User: My target is the MI domain of Arabidopsis thaliana MA3 domain-containing translation regulatory factor 3, and my binder is a nanobody.

Target: DAKDKISNLLEEYESSGLVSEACKCIHELGMPFFNHEVVKKALVMGMEKKKDKMMLDLLQESFSEGLITTNQMTKGFTRVKDGLEDLALDIPNAKEKFNDYVEYGKKNGWVSSSFLTSLTE

Starting nanobody: EVQLVESGGGLVQPGGSLTLSCAASGFTFSDYAMAWYRQAPGKKRELVAGIGIFGLTDYMDSVKGRFTISRDNAKNSVYLQMNSLRAEDTAVYYCAAERVRGGGVDYWGQGTLVTVSS

What is the site like?

Model: With each chain numbered sequentially, it includes the target's charged N-terminus, a loop from Gly30 to Phe34 with the helix end before it, and a stretch around Glu65 and Leu67. All structures and outcomes here are computed, with no laboratory measurement.

User: The starting nanobody has no reliable placement, so the contacts of its CDR3 residue Glu98 are unknown. What does E98M do to the strength of the complex?

Model: It is predicted to strengthen it, making this the current lead. Met98 rests against target Pro32 and Phe33. A flexible, nonpolar side chain probably suits those rings better than a carboxylate, which is costly to bury.

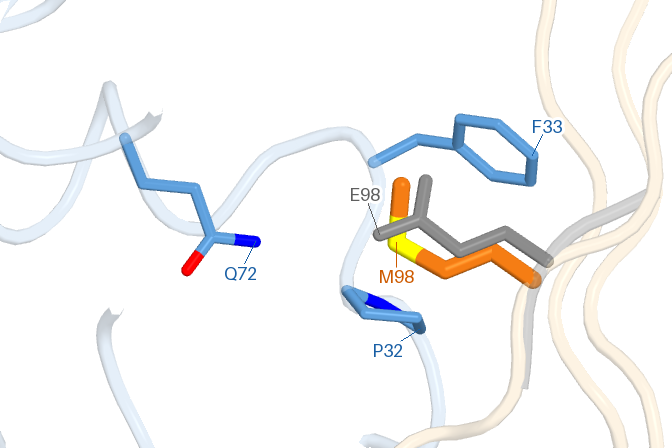
E98M with target Pro32, Phe33 and Gln72, showing the old side chain in gray, the new in orange and target residues in blue. These views use one predicted model apiece and draw its polar contacts as dashes; some don't hold up in repeat predictions, and the text doesn't count them.

User: In CDR1, Met34 grazes target Phe33. In CDR2, Asp58 contacts target Ala2, Lys3 and Phe34, with hydrogen bonds to the Ala2 and Lys3 backbone and a salt bridge to Lys3. How does M34F+D58Q affect the favorability of binding?

Model: Predicted favorability falls sharply, and both mutations are dropped. The nanobody can no longer be placed reliably. Position 34 usually faces a nanobody's core, where a ring might disturb CDR1, but this round cannot separate the mutations.

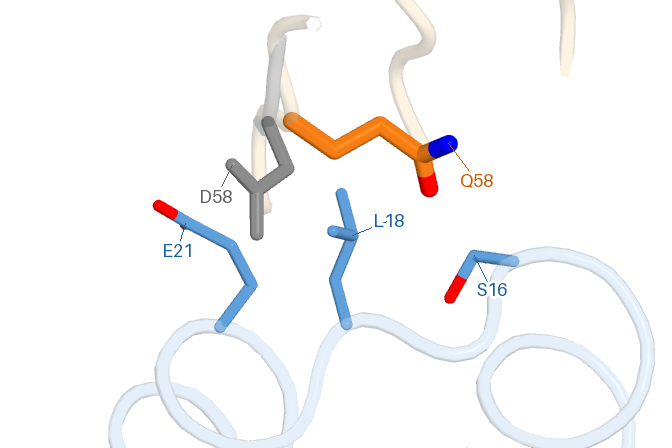
D58Q, with the old binder laid onto the new pose, and target Ser16, Leu18 and Glu21.

User: Val100 in CDR3 lies against target His27 and Gly30. How does V100I alter recognition?

Model: Modelled recognition is about the same, so the current lead stays. Ile100 keeps Gly30 but loses His27, and the extra carbon seems to offer little by itself.

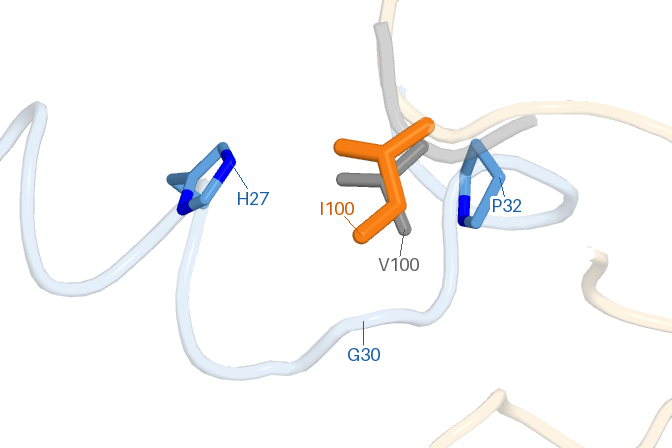
V100I with target His27, Gly30 and Pro32.

User: Nearby, binder Gly103 skims target Thr69 and Asn71. Is V100I+G103P affinity-enhancing, affinity-reducing or neutral?

Model: It is affinity-enhancing in the prediction, and both mutations join the current lead. Ile100 meets target His27 and Gly30, while Pro103 only brushes Thr69. Since V100I alone is neutral, proline probably makes the difference, perhaps by stiffening CDR3, though it may need Ile100.

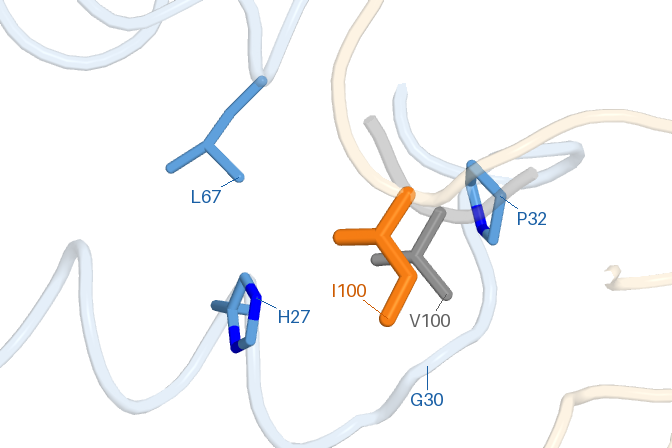
V100I with target His27, Gly30, Pro32 and Leu67.

User: Binder Met98 covers target Pro32 and Phe33. Arg101 in CDR3 touches target His27 and Leu67, and holds Glu65 through a salt bridge and a hydrogen bond to its backbone. What does M98G+R101P do to the complex?

Model: It greatly weakens the predicted complex and is discarded. No dependable binding position remains. Glycine removes a nonpolar side chain, while proline removes a charge and constrains the backbone, so either could be responsible.

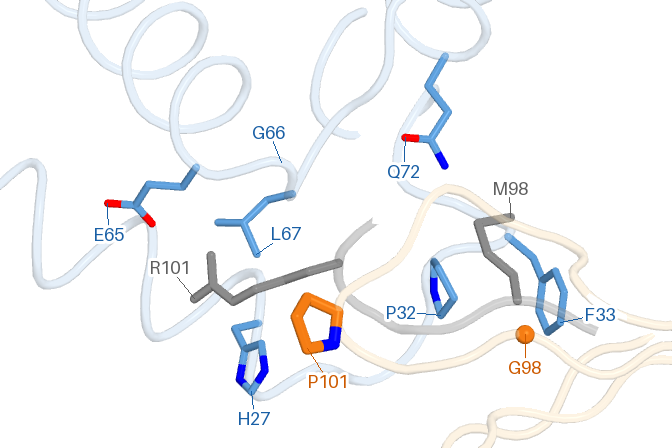
M98G+R101P with target His27, Pro32, Phe33, Glu65 and Leu67.

User: Binder Asp58 still pairs with target Lys3, but also sits near the like-charged Asp1. How does D58Q alone affect favorability?

Model: Computed favorability is essentially unaffected, so Asp58 stays. Gln58 keeps the hydrogen bonds to the target backbone and adds one to Asp1. Relieved repulsion may offset the lost salt bridge. This points to M34F as the earlier problem, although the current lead has changed since.

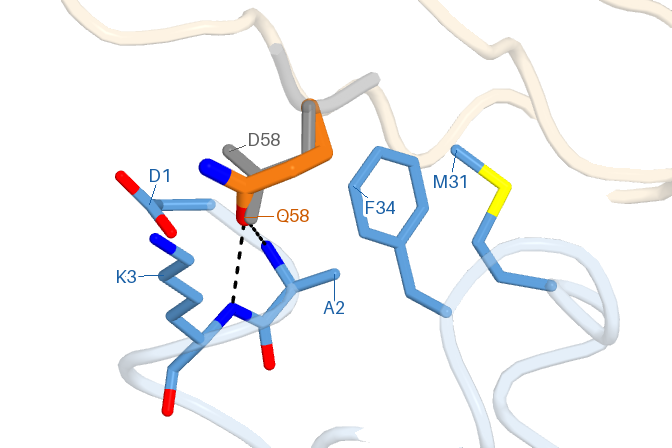
D58Q with target Asp1, Ala2, Lys3, Met31 and Phe34.

User: Leu56 in CDR2 nestles among target Asp1, Ala2, Lys5 and Met31. How does L56Y alter recognition?

Model: Predicted recognition worsens, so leucine is kept. Tyr56 reaches target Leu29 but leaves Asp1 and Ala2, and binder Arg101 loses Glu65 and Leu67. The larger ring may shift the nanobody enough to disturb distant contacts.

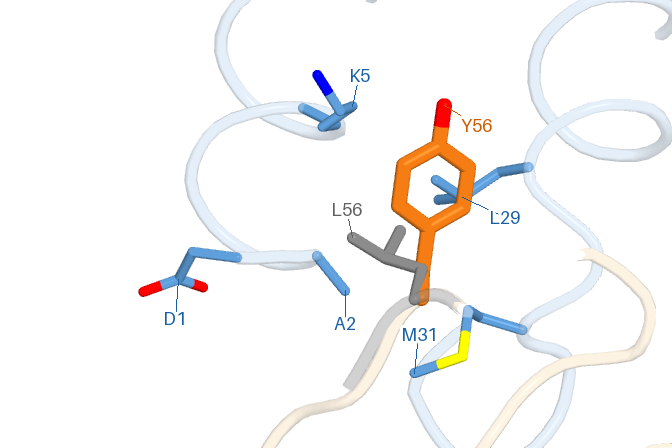
L56Y with target Asp1, Ala2, Lys5, Leu29 and Met31.

User: Gly50 in CDR2 lightly touches target Met31 and Phe34. How would you classify G50Y?

Model: It is predicted to be strongly affinity-reducing and is not kept. The nanobody has no convincing placement, plausibly because a ring cannot fit so close to the target loop.

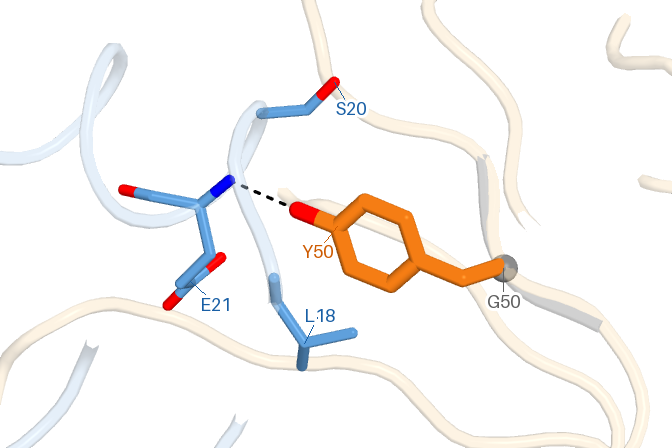
G50Y, with the old binder laid onto the new pose, and target Leu18, Ser20 and Glu21.

User: Thr57 in CDR2 grazes target Asp1, Ala2 and Met31, while binder Arg101 holds target Glu65. What does T57V+R101Y do to the strength of the complex?

Model: It weakens the modelled complex, and the current lead stands. Val57 makes the same faint contacts. Tyr101 lies against target His27, Gly66 and Leu67, but the bonds to Glu65 vanish. That loss is a likely cause, though neither mutation is isolated.

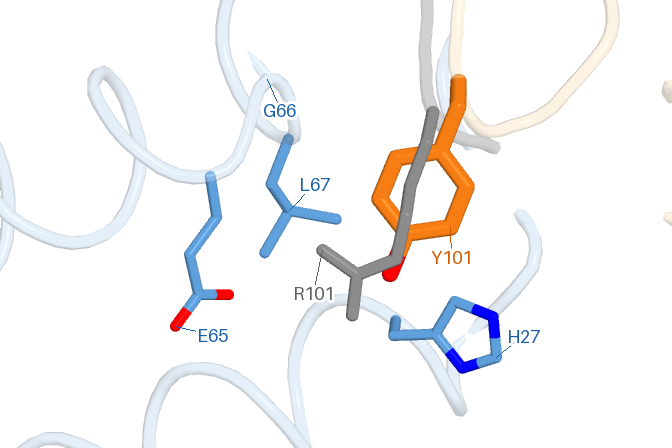
R101Y with target His27, Glu65, Gly66 and Leu67.

User: Ile53 in CDR2 shares a backbone hydrogen bond with target Gly30. How does I53T affect favorability?

Model: Predicted favorability hardly moves, so isoleucine stays. Some contacts shift elsewhere, but Thr53 keeps that bond, presumably because it needs no particular side chain.

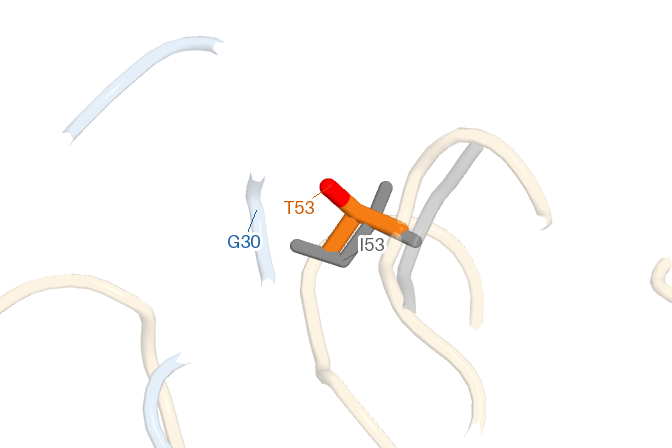
I53T with target Gly30.

User: Ala33 in CDR1 sits against target Pro32 and Phe33. How does A33F alter recognition?

Model: Computed recognition becomes far worse, and alanine stays. No trustworthy arrangement emerges. Phenylalanine is nonpolar like this patch, so size is the likelier problem.

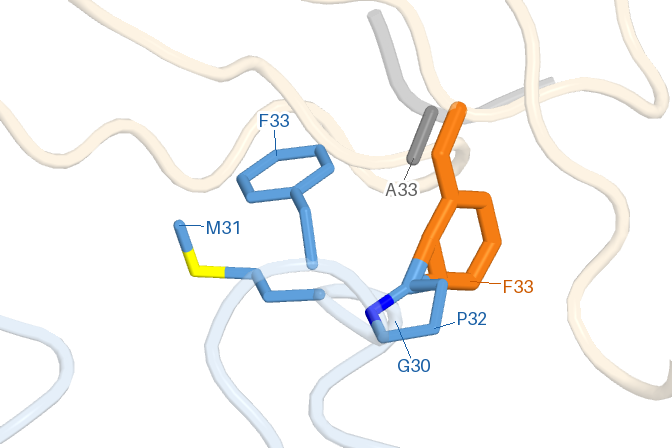
A33F with target Gly30, Met31, Pro32 and Phe33.

User: How would you classify A33E, replacing the same alanine beside those rings?

Model: It is expected to be strongly affinity-reducing and is also dropped. Placement is again uncertain. Burying a charge may add a penalty, but the two substitutions together suggest there is room only for a small residue.

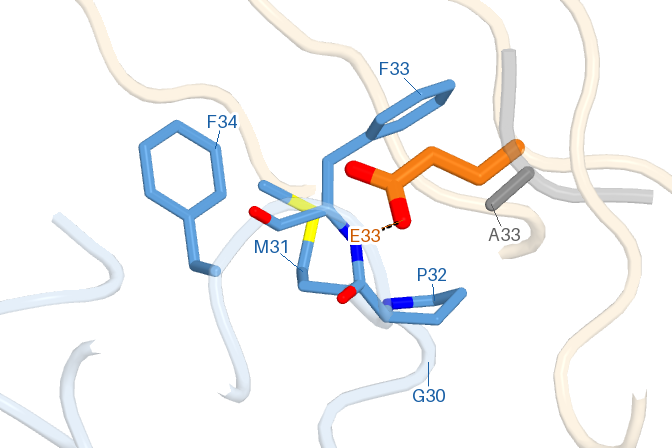
A33E with target Gly30, Met31, Pro32, Phe33 and Phe34.

User: Binder Asp58 still bonds to target Ala2 and Lys3, close to Asp1. What does D58G do to the complex?

Model: It strengthens the predicted complex and joins the current lead. Gly58 only skims the target, while binder Leu56 trades target Met31 for Leu29 and binder Asp61 gains a salt bridge to Lys3. That bridge also appears with L56Y and I53T, so it is an incomplete explanation. Since D58Q is neutral, removing bulk or freeing the backbone may matter more than removing charge.

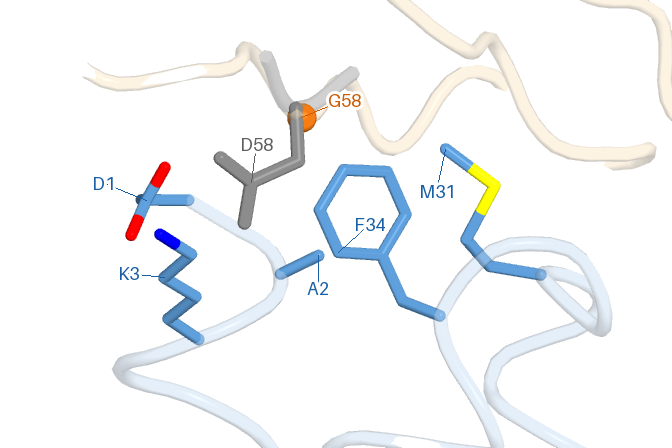
D58G with target Asp1, Ala2, Lys3, Met31 and Phe34.

User: In CDR3, Arg99 brushes target Pro32, and Arg101 engages target Glu65 and Leu67. How does R99V+R101N affect favorability?

Model: It goes down slightly in the prediction, so both arginines stay. Val99 still brushes Pro32, while Asn101 loses Glu65 and only just reaches Gly66 and Leu67. A new backbone hydrogen bond between binder Pro103 and target Asn71 may soften the loss, but the mutations' separate effects are unknown.

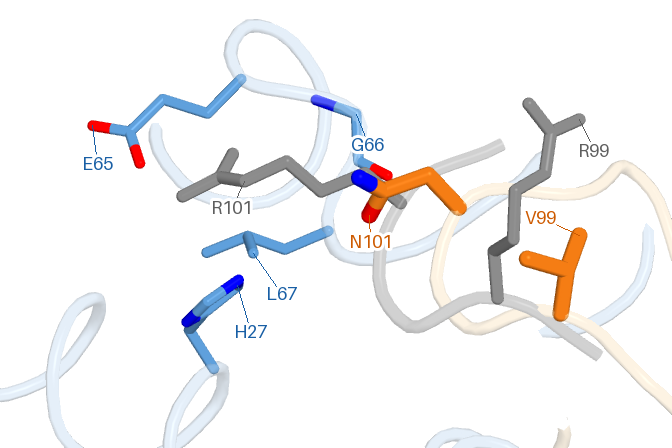
R99V+R101N with target His27, Glu65, Gly66 and Leu67.

User: Which design is best overall?

Model: The one carrying D58G+E98M+V100I+G103P. It is predicted to be far better than the start, with moderate confidence in its interface.

Final nanobody: EVQLVESGGGLVQPGGSLTLSCAASGFTFSDYAMAWYRQAPGKKRELVAGIGIFGLTGYMDSVKGRFTISRDNAKNSVYLQMNSLRAEDTAVYYCAAMRIRGPGVDYWGQGTLVTVSS

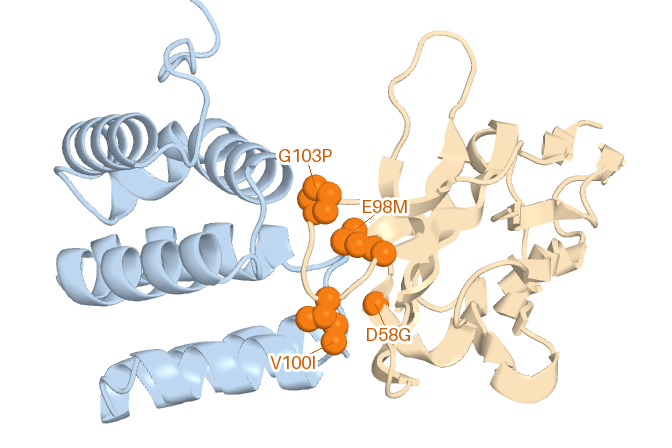
The final complex, with the target pale blue, the binder pale orange and side chains that differ from the start as orange spheres.

User: What does this target want from a binder?

Model: The predictions favor a nonpolar cradle for target Pro32, Phe33 and Phe34, built from binder Ala33, Ala35, Tyr37, Leu47, Ala96 and Met98, with positions 33 and 50 kept small. Beside it, binder Phe54 and Ile100 flank target Gly30, and the backbone at 53 bonds to it. Proline at 103 is favored alongside Ile100.

Toward the target's N-terminus, they favor leucine at 56 and glycine at 58, with binder Asp61 and Lys64 pairing with target Lys3 and Asp1. Arginine at 101 appears to suit target Glu65, although it is only ever replaced alongside another mutation.

They disfavor bulky or acidic residues at 33, tyrosine at 50 or 56, glutamate at 98 and probably phenylalanine at 34.